The target is a reverse transcriptase zinc-binding domain-containing protein from Brassiceae.

Target sequence: MWVANYDRLPTRARLAGWGMLISPTCVFYSRSDETRDHLMFVCEFSQEVWKEVLLRCQSPSTLLTTWSELLSWIRSSPCKKLTLLRKLASQTIVFHLWKQRNNLMHNQISVSPGSVFYAIDKDLRNIISAKRSSKHFQSLMLIWLR

Starting binder: DDDDDDYDDLLNARLEKYIRYMKAYVKKVRRKASSSSSSSSSVAKLINAWADNVILVFLLAQIVRL

Predicted starting complex, target first:
Amino acid sequence: MWVANYDRLPTRARLAGWGMLISPTCVFYSRSDETRDHLMFVCEFSQEVWKEVLLRCQSPSTLLTTWSELLSWIRSSPCKKLTLLRKLASQTIVFHLWKQRNNLMHNQISVSPGSVFYAIDKDLRNIISAKRSSKHFQSLMLIWLR
Amino acid sequence: DDDDDDYDDLLNARLEKYIRYMKAYVKKVRRKASSSSSSSSSVAKLINAWADNVILVFLLAQIVRL
């Protein structure tokens, strides 16, 4: 079982507090201090990607600015099917944002928010369609593609 | 019920895929650090890559366990 003490995980801001070299600007757009919550939720790049994902998850007016808000959003789902969709979408967008940040920071590779969303959309469609024999996953596809 | 088992299996399979990606990524960064002239930039790249991937695993595992 994972220990969920979020503020003790190594982040870019926490590493900077330990005297390590950390960029003070958002790596996607270089506009503000980089923290995990800023990178994942608040940064303009990430907000553009989250907007599209949240729309597909029937949550167009939701604003997520912290990891705790993400977990609360998943827990507030009205049914198990939507909970699974929120979990799958959250795993997928968190991974792709982290991958994009790593590509930019370490390999100088940059793509647009639209390209990141396209990769997320393709991943989720592949995951859900691989399970199409289950009626629960068939209805997930209907929600995601609407 | 059996839906919950299928859902957990799917989410855990995805977590394992991300862990494999993390391992491959750290190996790539470590290889680049070894081939460059020794510098604090290379050490910082390795530390950042390791820390970022540890954070990724923790975040993804929390989602699975909700």
């Amino acid at each position: 079982m994972w220990v969920a003490n979020y503020d003790r995980l190594p982040t870019r801001a926490r590493l900077a507090g330990w005297g390590m070299l950390i960029s003070p600007t958002c790596v996607f757009y270089s506009r503000s201090d980089e923290t995990r919550d800023h990178l994942m939720f608040v940064c303009e790049f990430s907000q553009e990607v989250w907007k599209e994902v949240l729309l597909r998850c029937q949550s167009p007016s939701t604003l997520l600015t912290t990891w705790s808000e993400l977990l609360s959003w998943i827990r507030s789902s009205p049914c198990k099917k939507l909970t699974l969709l929120r979990k799958l979408a959250s795993q997928t967008i968190v991974f792709h944002l982290w991958k994009q940040r790593n590509n930019l920071m370490h390999n100088q590779i940059s793509v647009s928010p639209g390209s990141v969303f396209y990769a997320i959309d393709k991943d989720l469609r592949n995951i859900i369609s691989a399970k199409r024999s289950s009626k629960h996953f068939q209805s997930l596809m209907l929600i995601w593609l609407r | 019920d059996d839906d919950d088992d299928d859902y957990d299996d799917l989410l855990n399979a995805r977590l394992e895929k991300y862990i494999r990606y993390m391992k491959a990524y750290v190996k790539k960064v470590r290889r680049k650090a070894s081939s460059s002239s020794s510098s604090s930039s290379s050490v910082a790249k390795l530390i950042n890559a390791w820390a970022d991937n540890v954070i990724l695993v923790f975040l993804l595992a929390q989602i699975v366990r909700l």

All structures and outcomes here are computed predictions, not measurements of affinity.

The first mutant carries Y18->Q and K45->A. The binder's Y18 rests on the target's Q91 and F95, while its K45 grazes target H106. With these swaps installed, the binder is predicted to be equivalent to the starting design, which remains the current lead. Q18 keeps F95 and hydrogen-bonds to the Q91 backbone, perhaps compensating for the lost ring.

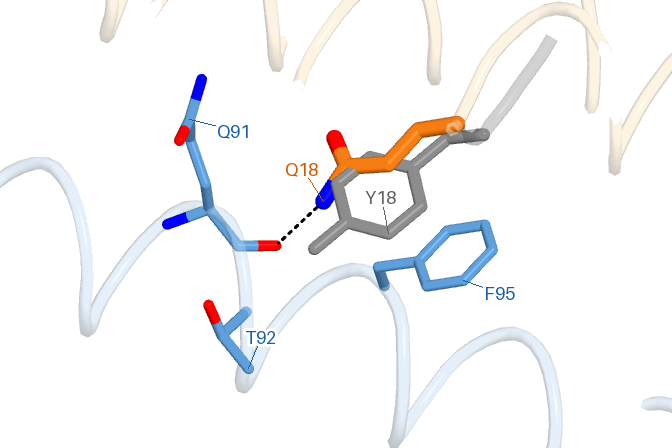
Y18->Q beside Q91, T92 and F95, with the old side chain gray, the new one orange and target residues blue. In every panel, a dashed line is a polar contact in that particular model; only those that persist from model to model count as bonds in the text.

Next come D1->Y, Y7->P, R14->K and L60->V. The original residues touch, in order, the target's K80; K80, L84 and F137; D123 and I127; and Q91 and V94. Predicted affinity falls sharply. The salt bridges from positions 1 and 14 vanish, P7 keeps only L84, and V60 only Q91. Proline may also distort the first helix.

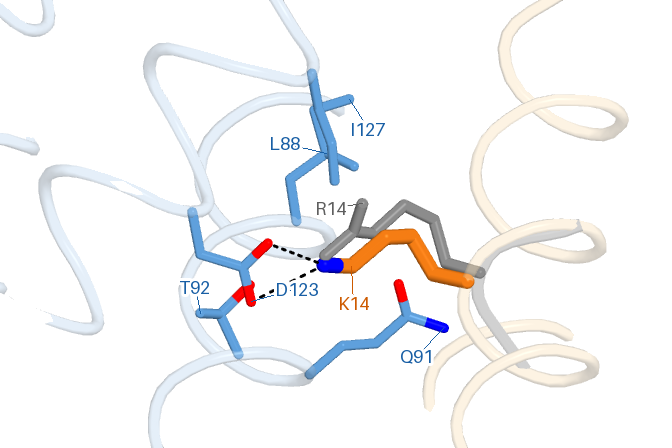
R14->K near target Q91, D123 and I127, with the old binder overlaid on the new pose.

A51->P, V57->I, F58->Y and I63->E all alter the second helix. A51 brushes target L15, V57 has no stable partner, F58 meets L9, and I63 nestles among W67, I74, K87, S90 and Q91. The modelled affinity trails the current lead's by far. No reliable pose emerges; a helical proline and a charge in a largely hydrophobic pocket are both suspects.

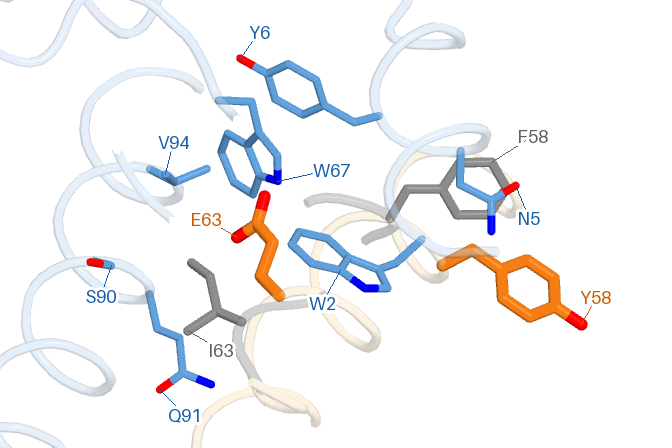
I63->E and F58->Y, with target Y6, W67, S90 and Q91.

D3->K replaces a hydrogen-bond partner of target H136, and L59->A trims a leucine lying against R36 and W67. Predicted binding moves neither up nor down. K3 still touches H136 and A59 still touches W67, so the lost hydrogen bond and R36 contact appear dispensable.

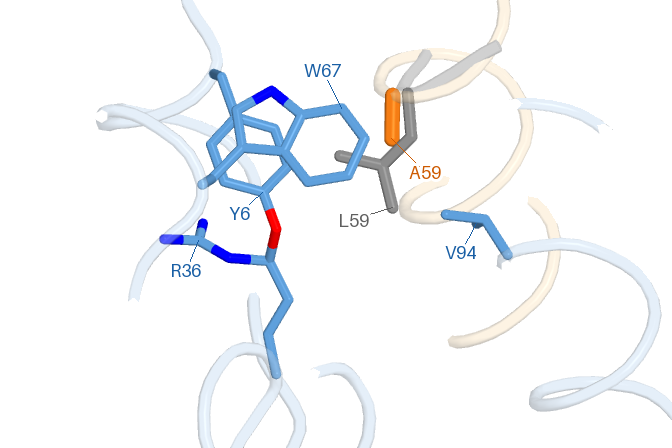
L59->A beside target R36, W67 and V94.

Y7->F changes the ring against target K80, L84 and F137, and L56->Q the leucine against V94 and W98. The mutant is expected to be an equivalent binder. F7 keeps its neighbors and adds H136, suggesting the hydroxyl matters little. Q56 retains only W98, which gains a hydrogen bond from binder D52.

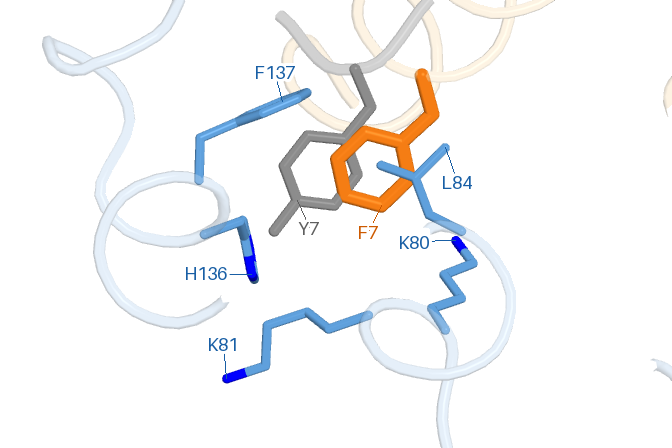
Y7->F among target K80, L84, H136 and F137.

R14->D reverses the charge paired with target D123, and Q62->Y replaces a glutamine hydrogen-bonded to W67. Computed affinity falls. D14 hydrogen-bonds to Q91 and Y62 leans on L71, but both original polar links are gone. An acid near D123 may also be repelled.

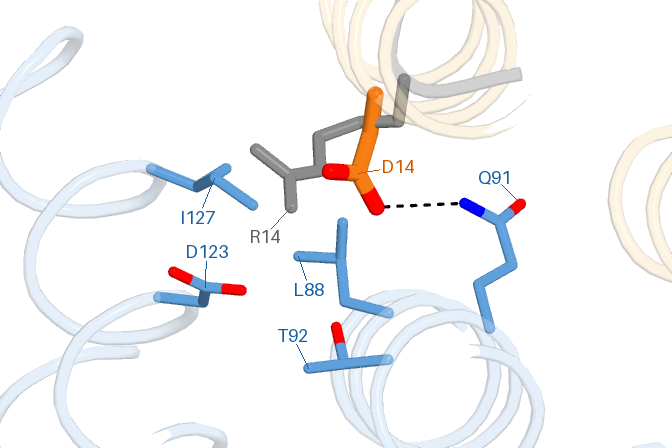
R14->D near target Q91, D123 and I127.

L10->Y and L60->Y enlarge two leucines, one against target L88, I127 and F137, the other against Q91 and V94. The predicted affinity lies far below the current lead's. The binder cannot be placed reliably, possibly because one or both rings overfill their sites.

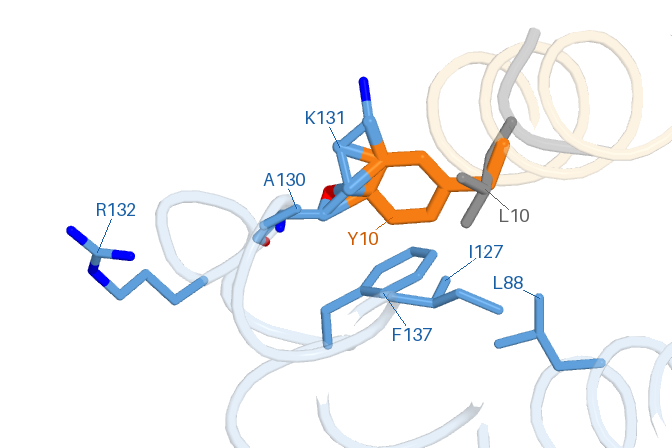
L10->Y among target L88, I127, K131 and F137.

The next mutant combines D4->T, Y7->R, L56->K and L66->S. D4 pairs with target K80, Y7 covers K80, L84 and F137, L56 meets V94 and W98, and L66 lies across L71, I74 and R75. Predicted binding heads downward. Despite new hydrogen bonds, including R7 to H136, the D4 salt bridge and the contacts with F137, V94, L71 and R75 disappear. Lost hydrophobic burial plausibly contributes.

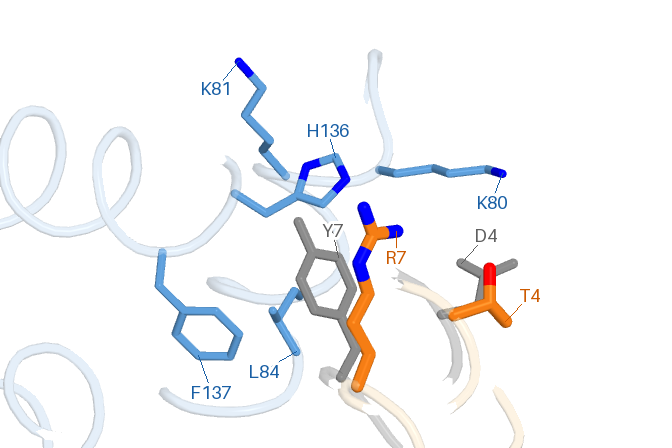
Y7->R and D4->T near target K80, L84 and H136.

Now Y7->D and Y18->Q join Y25->F and D52->T. Y7 sits by target K80, L84 and F137, and Y18 by Q91 and F95. Y25 touches H106 and hydrogen-bonds to the N102 backbone, while D52 pairs with R101. The mutant is predicted to be a superior binder and becomes the current lead.

In a shifted pose, D7 hydrogen-bonds to target H136, Q18 to the Q91 backbone, and R14 to Q91 and T92. F25 adds W98, while T52 only skims R101. Better ring packing and new hydrogen bonds may outweigh the lost salt bridge, though no swap is isolated.

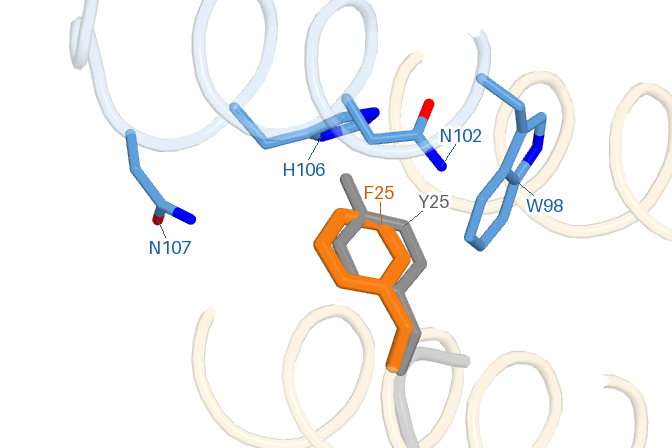
Y25->F beside target W98, N102 and H106.

On this new background, D7->I removes the hydrogen-bond partner of target H136, and I63->Y enlarges the residue against W67, K87 and S90. Modelled affinity drops steeply. The pose moves, I7 touches only L84, and Y63 finds no lasting partner, suggesting that the ring does not fit the pocket.

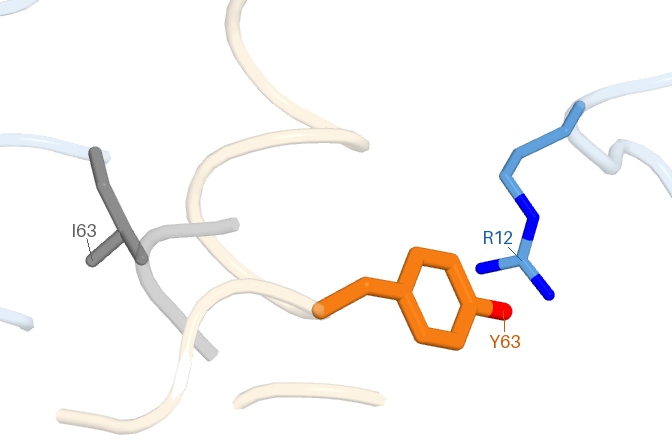
I63->Y near target R12, with the old binder overlaid on the new pose.

L10->I accompanies another L60->Y, changing the leucines against target L88, I127 and F137 and against Q91 and V94. The expected affinity trails the current lead's badly. Y60 hydrogen-bonds to the backbone of Q91 and F95, but the binder shifts, I10 leaves L88 and I127, and Q18 loses its hydrogen bond. Tyrosine may fit only by displacing other contacts.

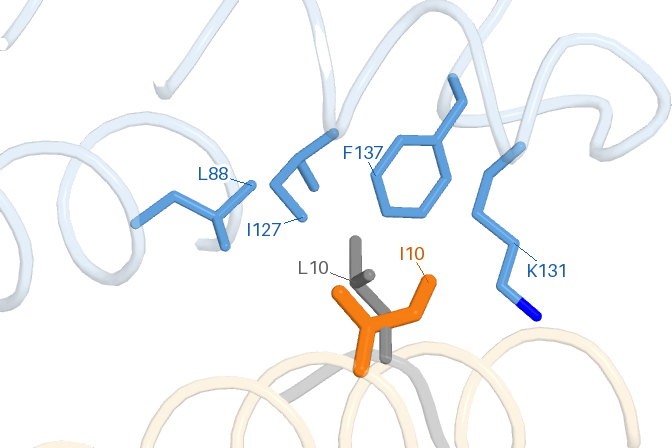
L10->I among target L88, I127, K131 and F137.

K45->T shortens a residue against target H106, and V64->I extends one skimming K87 and Q91. Predicted binding declines. T45 keeps H106 and the I64 backbone hydrogen-bonds to K87, while a shift separates binder V29 from H106. These small changes offer no clear explanation.

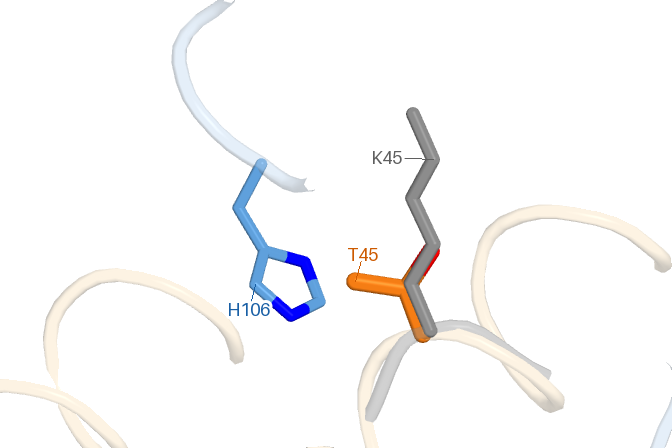
K45->T beside target H106, with the old binder overlaid on the new pose.

L15->R changes a residue that just reaches target Q91, and L60->I reshapes the leucine on Q91 and V94. The modelled binder proves about equivalent. R15 stays marginal, I60 loosens and R14 loses its hydrogen bonds. New contacts in the shifted pose, L56 with target F95 and I63 with Q91, may compensate.

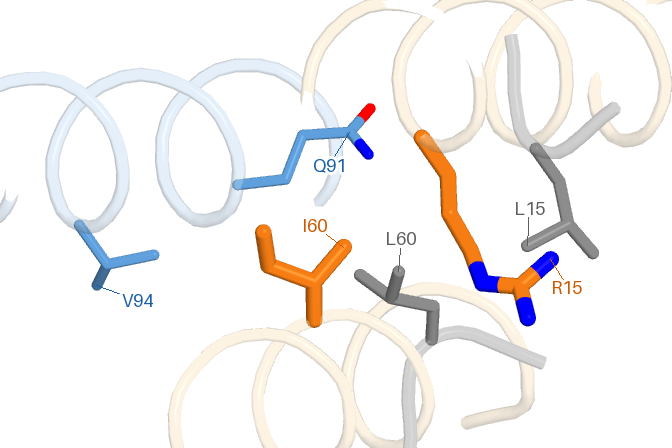
L60->I and L15->R near target Q91 and V94.

M22->W enlarges a methionine resting on target W98, again with L60->I beside Q91 and V94. Computed affinity falls. W22 spreads over F95, W98 and K99, I60 keeps both partners, and the pose shifts. Since L60->I was tolerated before, the bulky tryptophan is the likelier cause.

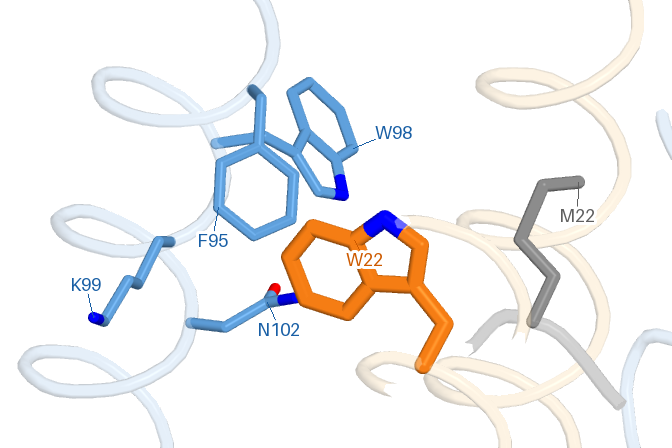
M22->W beside target F95, W98 and K99.

L11->M, R14->Y, V29->S and K45->S come together. L11 lies on target L84, K87 and L88; R14 engages Q91, T92, D123 and I127; V29 and K45 both touch H106. The predicted affinity trails the current lead's. M11 loses L88, Y14 loses D123, and both serines withdraw from H106, as does binder K32's hydrogen bond. Several small losses probably add up.

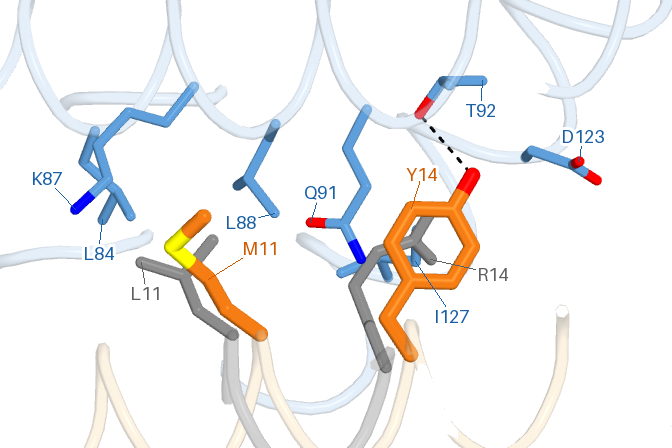
R14->Y and L11->M near target L84, L88, Q91 and D123.

N48->W replaces an asparagine that hydrogen-bonds to target R101 and touches M105, while N53->K replaces one brushing W98 and N102. Predicted binding turns sharply downward, with no dependable pose. Crowding by tryptophan or repulsion between lysine and R101 could be responsible.

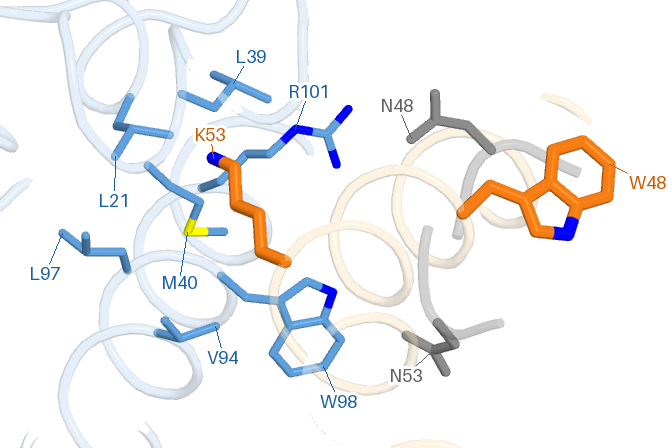
N48->W and N53->K overlaid on the earlier pose, near target M40, W98 and R101.

D7->E lengthens the acid at target L84 and H136, and L56->R puts a charge where leucine meets W98. The mutant is predicted to be a far inferior binder. E7 loses the hydrogen bond, R56 moves to F95, and the shifted binder's V29 and K45 leave H106. A long cation may suit this hydrophobic patch poorly, consistent with the earlier L56->K mutant.

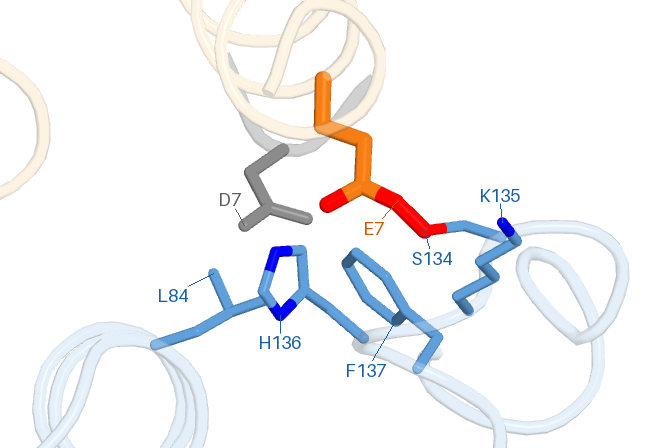
D7->E near target L84, S134, H136 and F137.

R14->L replaces the arginine engaging target Q91, T92, D123 and I127, and L59->M the leucine against R36 and W67. Modelled affinity rises, making this the current lead. L14 gives up the polar links but lies against Q91 and I127, M59 additionally reaches M40, and Q18 gains a further hydrogen bond to Q91. Snugger hydrophobic packing is a plausible reason, from either swap or both.

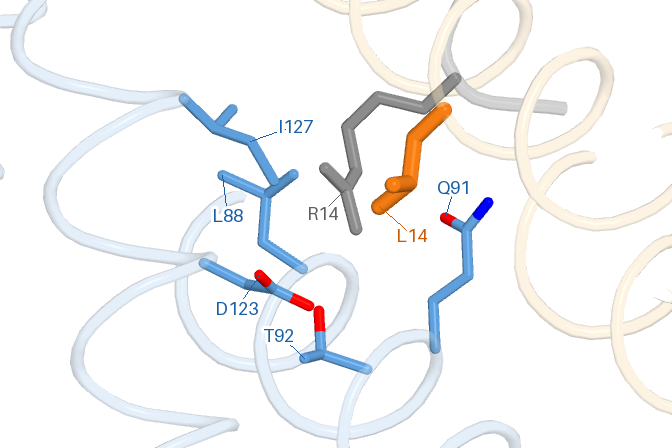
R14->L among target L88, Q91, D123 and I127.

L11->G, K45->L, A49->N and Q62->V follow. L11 covers target L84, K87 and L88, K45 and A49 sit by H106, and Q62 hydrogen-bonds to W67. The predicted affinity falls far short of the current lead's. G11 keeps only a backbone hydrogen bond to Q91, L45 and N49 make slight contact, and V62 touches W67 and L71 without hydrogen bonding. Glycine probably leaves a cavity and loosens the helix.

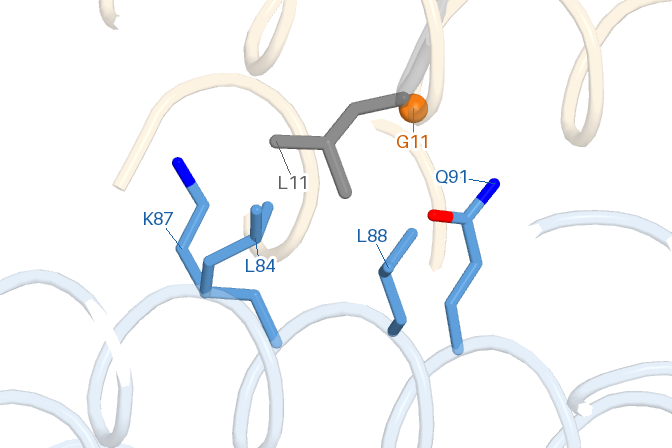
L11->G beside target L84, K87, L88 and Q91.

The best design overall carries Y7->D, R14->L, Y18->Q, Y25->F, D52->T and L59->M. It is predicted to bind far better than the start, with a confidently modelled interface.

Final binder: DDDDDDDDDLLNALLEKQIRYMKAFVKKVRRKASSSSSSSSSVAKLINAWATNVILVFMLAQIVRL

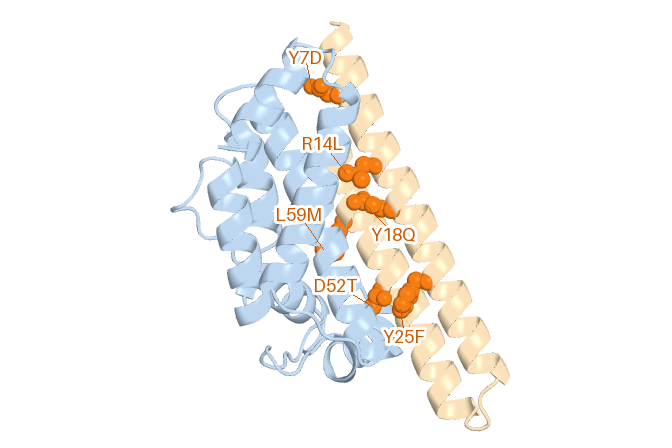
The final complex, with the target pale blue, the binder pale orange and changed side chains as orange spheres.

The predictions favor two helices presenting medium-sized hydrophobic side chains. On the first, leucines at 10, 11 and 14 cover the target's L84, L88, I127 and F137, while Y21, M22 and F25 gather around its W98. On the second, L56, M59, L60 and I63 line the target surface formed by M40, W67, Q91, V94 and W98, with L66 beyond them on L71 and I74.

Polar binder residues complete the fit: D4 to target K80, D7 to H136, Q18 to Q91, K32 to H106 and N107, N48 to R101, and Q62 to W67. Salt bridges from positions 14 and 52 appear expendable. Although the swaps were tested only in combination, the predictions argue against tyrosine at 10, 60 or 63, tryptophan at 22 or 48, positive charge at 56, negative charge at 63, and proline or glycine within the helices.